# Side-chain replacements in a minibinder against an SRPBCC family protein

The target was an SRPBCC family protein from Bacteroidota.

Target sequence: MTIISREIEINASKEDVWKAIAKFGDICHGSPGVLKSHVTSKQQEGVGATRHCDFAQMGASAEERITAWEEGESLSIEVYEFKKLPGIKTMVADFSVRTDNEKTILRADLSYNMKNSLFDMMNFLMMKQMNTKNWNAVLAGHKKYIETGERVVETTLLELDKVITLK

Starting binder sequence: QNWPRKNIQIRLKELRKAAGKVMSAVDGGDPFTPDAREALEDIVNFSEMVVYNADPDKADLVAEFKALIAETKDFLARN

In silico complex, binder last:
Amino acid sequence: MTIISREIEINASKEDVWKAIAKFGDICHGSPGVLKSHVTSKQQEGVGATRHCDFAQMGASAEERITAWEEGESLSIEVYEFKKLPGIKTMVADFSVRTDNEKTILRADLSYNMKNSLFDMMNFLMMKQMNTKNWNAVLAGHKKYIETGERVVETTLLELDKVITLK
Amino acid sequence: QNWPRKNIQIRLKELRKAAGKVMSAVDGGDPFTPDAREALEDIVNFSEMVVYNADPDKADLVAEFKALIAETKDFLARN
Repeated sequence: MTIISREIEINASKEDVWKAIAKFGDICHGSPGVLKSHVTSKQQEGVGATRHCDFAQMGASAEERITAWEEGESLSIEVYEFKKLPGIKTMVADFSVRTDNEKTILRADLSYNMKNSLFDMMNFLMMKQMNTKNWNAVLAGHKKYIETGERVVETTLLELDKVITLK
Repeated sequence: QNWPRKNIQIRLKELRKAAGKVMSAVDGGDPFTPDAREALEDIVNFSEMVVYNADPDKADLVAEFKALIAETKDFLARN
């Protein structure tokens, strides 16, 4: 299993950061690698809500489901269908918001397994570097979007130096 | 993506070997299983990711990935 864990300070209230993350169809507004996104389920939020994401790369896409929800605090998302994403068996994203010394911290954890040992090596040498870069941009992109209202794209200037790597 | 040239070359060799093993076995009379089809599709998708993301100074290696994609897609279409 590969795990990429990041956090960033966001100059907004915990409630406002949570509202942005909880608006499930809006992931593309803070994620520069997500071209478009929308809710595909009748329910818009909470466990069992689903979304479609179109990625900027290769016409790739994903179908995603909320599998855990703690109101105001955290949610977990399982990717249950991929298009043009090579060799991934399982993928989960976890988002959480906390207050630390009167600062709001957004944490995001990307966890995934490859299908076999061939793709484990592909991940180790090539895909993990790209996925790490993209995950850093998710954190910095959400900071930009939440603080300014600017919907981010791949060319948006981001405070990537503010992203904190967690072990 | 500025992947080291050696990493790309090793992965190309491994993907050619994996795809070639499946295609040769099926052409030799082995059943074309759903797992084998998925493996070839994952090889195509990874190769397309390399083509999409590799730096311009890797154009020679990109051409080799394009050849692998074309051969593997042709196989998938006729099976």

All structures and binding outcomes described here were computational predictions, not measurements.

## 1. I8L + E14F + M49N

With I8L + E14F + M49N, the binder was predicted to grip the target far worse than the starting design. No reliable pose emerged. Binder I8 and E14, in helix 1, had only grazed the target, whereas M49, in helix 2, had nestled against target M58, M127 and M130. A short, polar asparagine probably suited those methionines poorly.

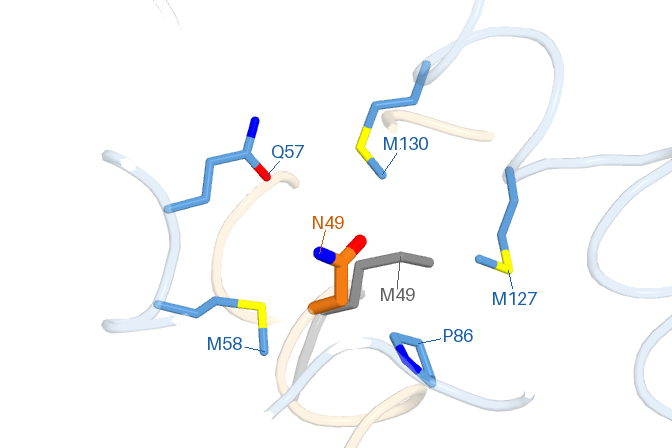
M49N overlaid on the earlier pose near target M58, M127 and M130, with the old side chain gray, the new orange and target residues blue. These views use one predicted model apiece and draw its polar contacts as dashes; some don't hold up in repeat predictions, and the text doesn't count them.

## 2. W3V + D42Y

W3V + D42Y sharply decreased predicted affinity and left the pose uncertain. The binder's loop residue W3 had hydrogen-bonded to the backbone of target M126, while D42, in helix 2, had bonded to the target's G87 backbone and formed a salt bridge with K115. Valine lacked the hydrogen-bond donor and tyrosine the charge, so either loss could have mattered.

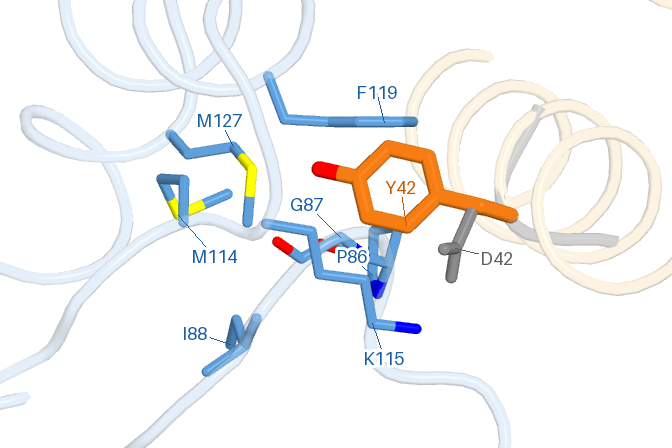
D42Y overlaid on the earlier pose near target G87, K115 and F119.

## 3. L15I + E48P + M49E

The binder with L15I + E48P + M49E was expected to bind far less avidly than the starting design, and could not be placed reliably. Binder L15 had touched target M122, and E48 target M58. Proline may have disrupted helix 2, and glutamate would have brought charge among the target's methionines.

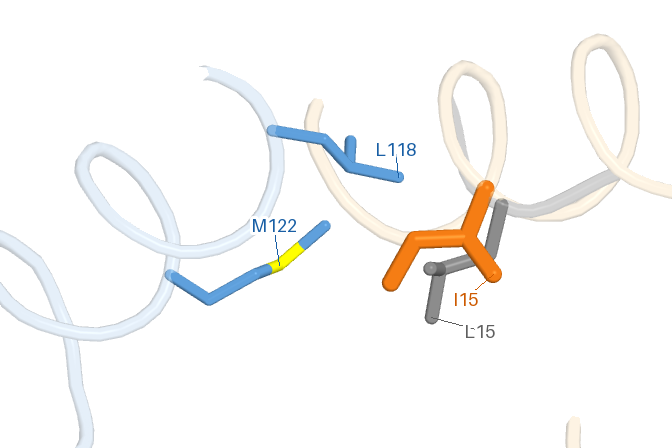
L15I overlaid on the earlier pose near target L118 and M122.

## 4. Y52V + N53W

Y52V + N53W destabilized the modelled complex. In helix 2, the binder lost hydrogen bonds from Y52 to the target's A56 backbone and from N53 to target Q57. The tryptophan reached target M58, M122, M126 and M127, but the pose shifted and binder W3 lost its backbone bond. The added hydrophobic contact apparently did not compensate.

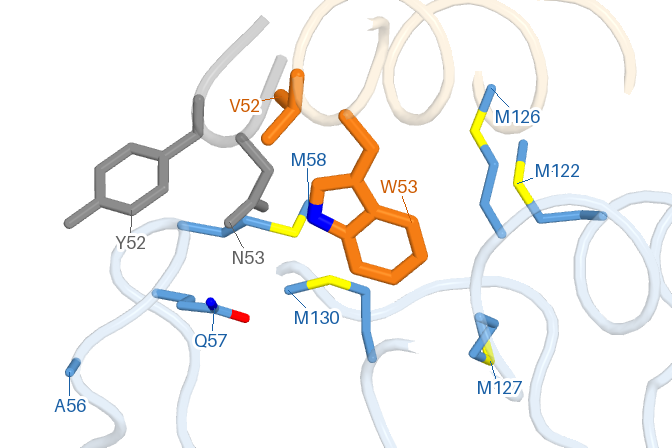
N53W and Y52V near target A56, Q57, M58 and M126.

## 5. N7Q + N53E

N7Q + N53E shifted predicted binding very unfavorably, yielding no dependable pose. Binder N7, in helix 1, had rested against target L125. The longer, charged glutamate may have been unable to reproduce the bond from N53 to target Q57, although its effect was not isolated.

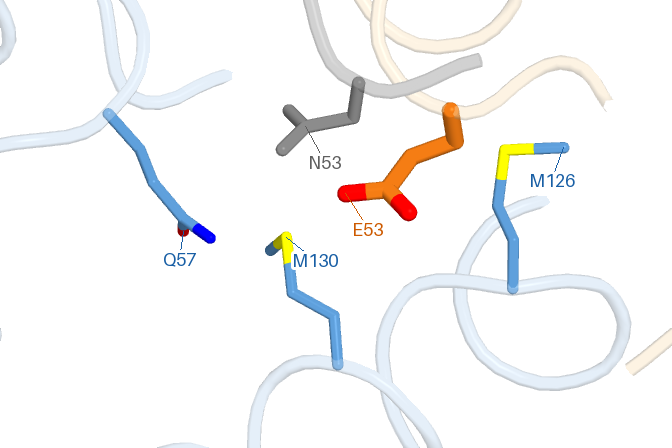
N53E near target Q57, M126 and M130.

## 6. N7H + Y52H

The N7H + Y52H variant was predicted to perform worse than the starting design. Binder H7 still touched target L125, and H52 target Q57 and M58. However, the shorter ring made no bond to the target's A56 backbone, and binder N53 lost its bond to Q57, which may explain the decline.

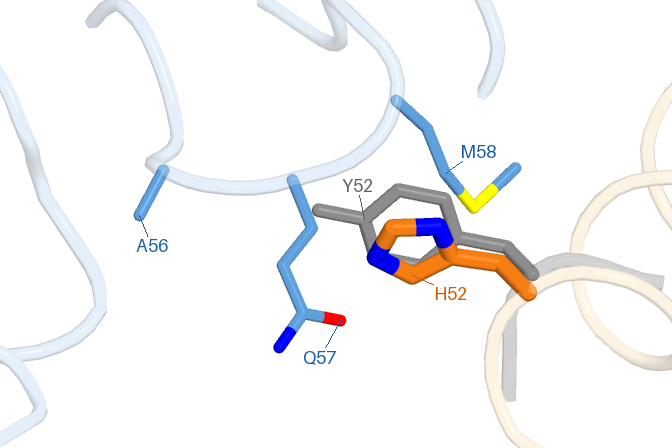
Y52H near target A56, Q57 and M58.

## 7. L15Y + F46I

With L15Y + F46I, the computed grip was far worse and the binder's position unresolved. Binder F46, in helix 2, had spanned target P86, M122, M126 and M127. Isoleucine may have underfilled this hydrophobic site, or tyrosine may have crowded target M122.

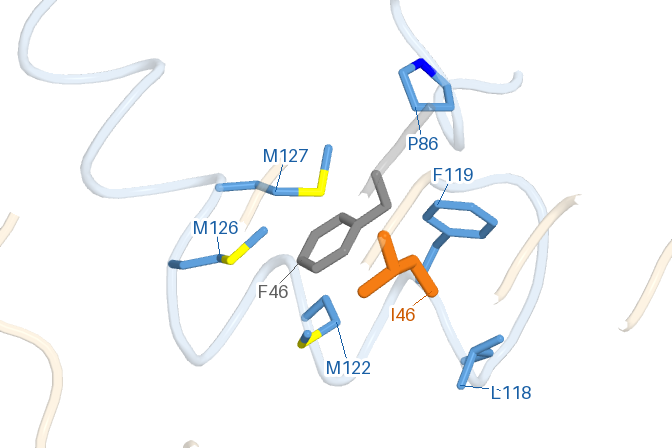
F46I near target P86, M122, M126 and M127.

## 8. L15F + E48R + M49F

L15F + E48R + M49F decreased predicted affinity. Binder F15 additionally reached target L118 and F119, and F49 reached M126. Binder R48 bonded to the target's M58 backbone but approached the like-charged K84, while binder Y52 and N53 lost their hydrogen bonds. These costs seemingly outweighed the extra packing.

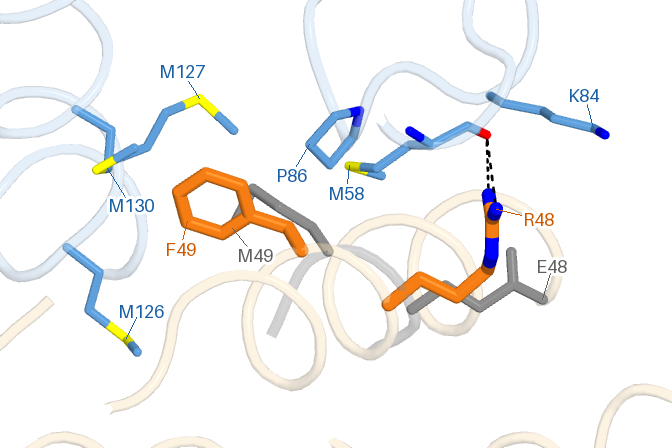
M49F and E48R near target M58, K84, M126 and M130.

## 9. E14W + A18I + M49L

The E14W + A18I + M49L binder was expected to bind much less avidly than the starting design, which remained the best design so far. No credible pose was found. Binder E14 and A18 had skimmed target L118, so enlarging both may have obstructed helix 1. Leucine preserved the hydrophobic character of position 49.

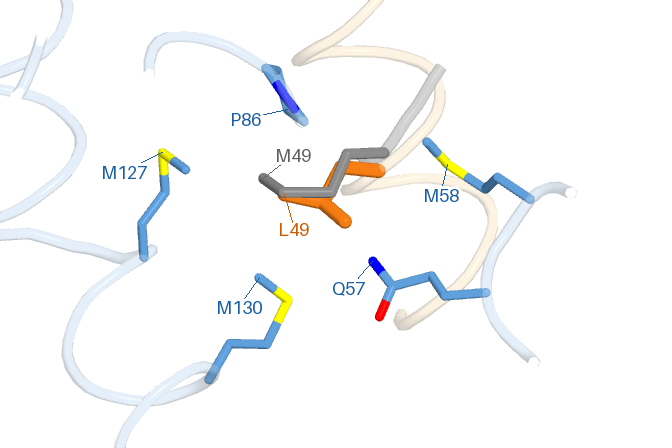
M49L near target M58, M127 and M130.

## 10. N7A + A39F + Y52E

N7A + A39F + Y52E stabilized the modelled complex, and this variant became the best design so far. Binder A39, in helix 2, had made no lasting contact, whereas F39 lay against target L118 and F119, a plausible hydrophobic gain. Binder E52 bonded to the backbone of target M58 instead of A56, and A7 only brushed target M126.

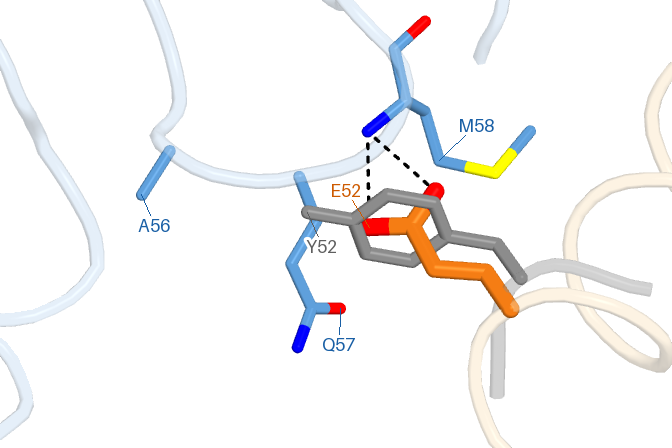
Y52E near target A56, Q57 and M58.

## 11. R11A + E52Y

R11A + E52Y, placed in variant 10, shifted predicted binding very favorably and was carried forward. The restored tyrosine regained its bond to the target's A56 backbone. In helix 1, R11 had lain across target M122, L125 and M126, while alanine touched only M122. Binder A7 now met target L125, I8 met M126, and the N2 backbone bonded to Q129, although binder M49 lost contact with target M58. Removing a bulky, charged residue may have let the helix settle closer, but the two replacements were not separated.

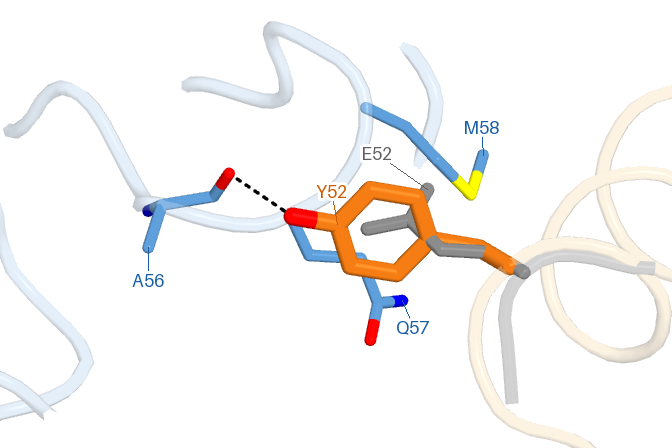
E52Y near target A56, Q57 and M58.

## 12. L15T + F39K + F46W

The L15T + F39K + F46W variant was predicted to perform on par with variant 11, which was retained. Binder W46 kept phenylalanine's target partners, suggesting room for a larger ring. T15 and K39 largely withdrew from target L118, perhaps offset by binder A18 meeting L118 and M49 meeting target P86.

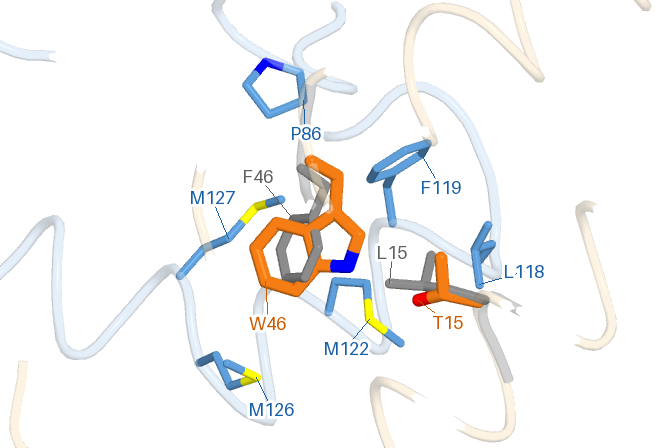
F46W and L15T near target P86, L118, F119 and M122.

## 13. E38I + E48Y

With E38I + E48Y, the predicted grip was about the same. The binder lost the salt bridge from E38, in helix 2, to target K115 and the bond from Y52 to target A56. Binder Y48 maintained contact with target M58, and M49 regained it. The bridge appeared dispensable, possibly because binder D42 still paired with K115.

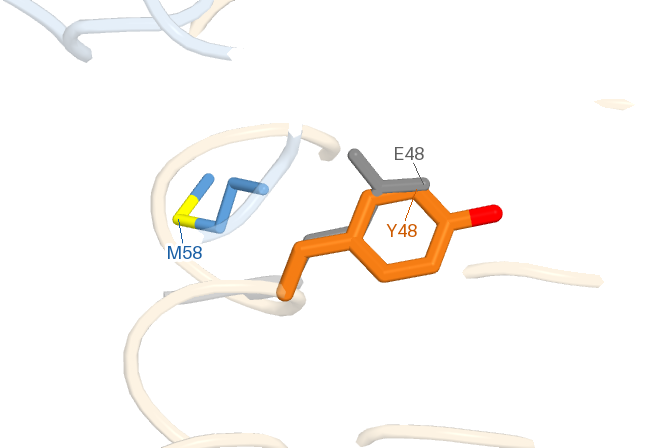
E48Y beside target M58.

## 14. D42Y + M49H

D42Y + M49H lowered predicted affinity. Binder Y42 hydrogen-bonded to target K115, but both salt bridges to that lysine disappeared, as did the bonds to target G87 and A56. Binder H49 left target M127 and M130 for M58, P86 and the K84 backbone. Lost charge pairing and lost methionine packing were both plausible causes.

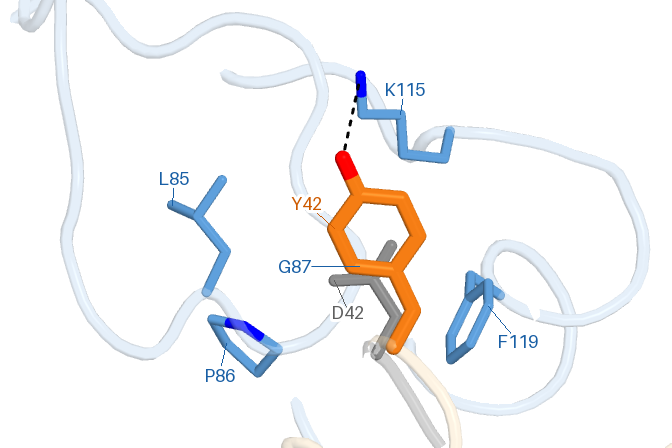
D42Y near target G87, K115 and F119.

## 15. E14D + F39M + E48L

The E14D + F39M + E48L binder was expected to bind about as avidly as variant 11. Binder D14 drew back from target M121 and M39 from L118 and F119, while L48 stayed against M58. New contacts from binder L15 to target F119 and from A18 to L118 may have compensated.

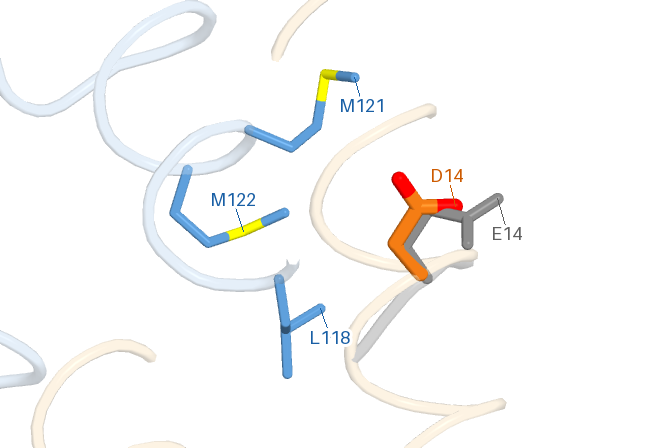
E14D near target L118, M121 and M122.

## 16. N45H + M49L

N45H + M49L left the modelled complex about as stable. In helix 2, H45 touched target K84 and P86 as asparagine had. Binder L49 kept target M130 and exchanged M127 for M58 and P86. Leucine was thus tolerated here, hinting that the helix 1 replacements had hurt variant 9.

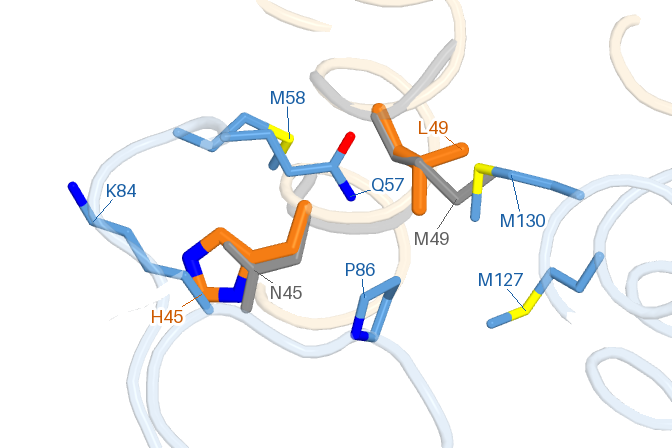
M49L and N45H near target M58, K84, P86 and M130.

## 17. Q1N + E14H

Q1N + E14H left predicted binding essentially where it was. At the binder's N terminus, N1 kept contact with target M130 and added a hydrogen bond to Q129, while H14 touched target M121 as glutamate had. A bond from a probably mobile terminus may have been worth little.

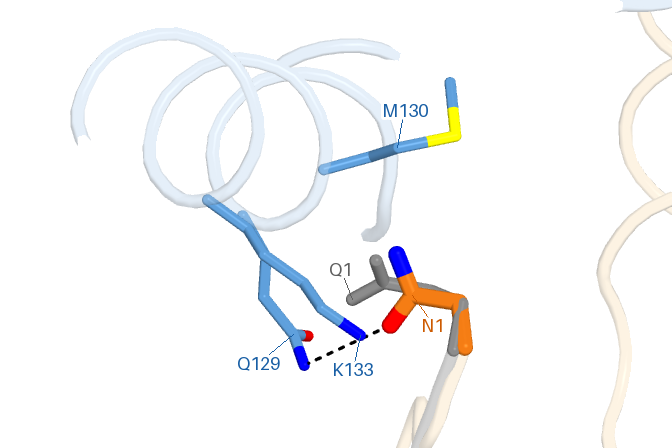
Q1N near target Q129, M130 and K133.

## 18. Q1M + E14L

The Q1M + E14L variant was predicted to perform on par with variant 11. Binder M1 stretched across target Q129, M130 and K133, and L14 exchanged target M121 for M122. These positions seemed too peripheral for added hydrophobicity to help.

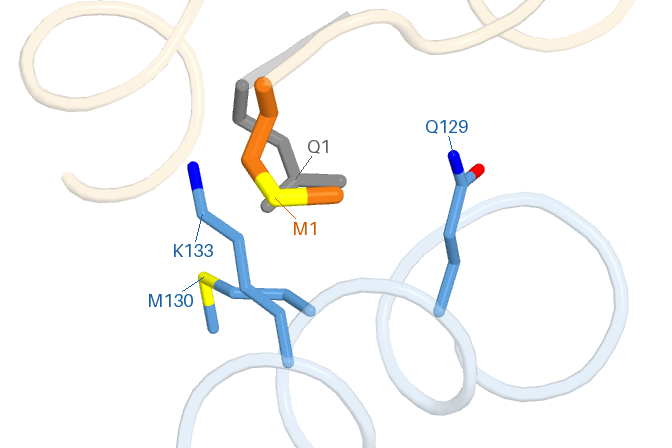
Q1M near target Q129, M130 and K133.

## What the predictions favored

The best design overall was variant 11, carrying N7A + R11A + A39F. It had a confidently modelled interface and was predicted to bind far better than the starting design.

Final binder sequence: QNWPRKAIQIALKELRKAAGKVMSAVDGGDPFTPDAREFLEDIVNFSEMVVYNADPDKADLVAEFKALIAETKDFLARN

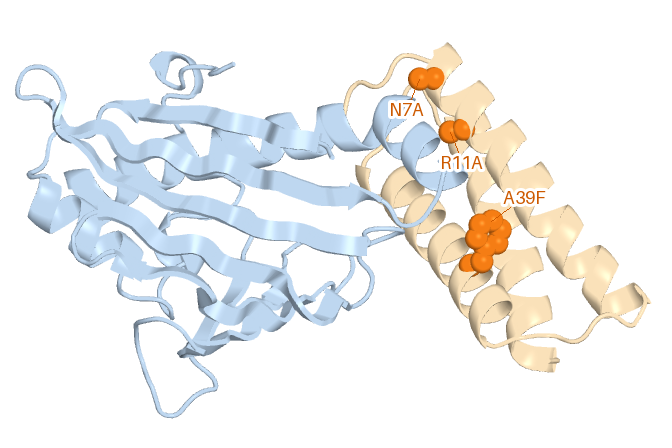
The final complex, with the target pale blue, the binder pale orange and side chains differing from the start as orange spheres.

Although replacements were always tested in combination, the predictions favored hydrophobic cover for the target's methionine-rich face: a large aromatic residue at binder position 46, methionine or leucine at 49, and alanines at 7 and 11. Phenylalanine at 39 covered target L118 and F119, but was replaceable.

Around this core, they favored binder D42 for target K115 and G87, W3 for the M126 backbone, and N53 for Q57. Y52 suited the target's A56–M58 loop, although its hydrogen bond could be lost at little apparent cost. Binder positions 1, 14, 38, 45 and 48 tolerated some variation.

The predictions argued against polar or charged residues at binder position 49, losing the charge at 42, shrinking 46, replacing N53, proline or arginine at 48, and large aromatic residues at 14 or 15.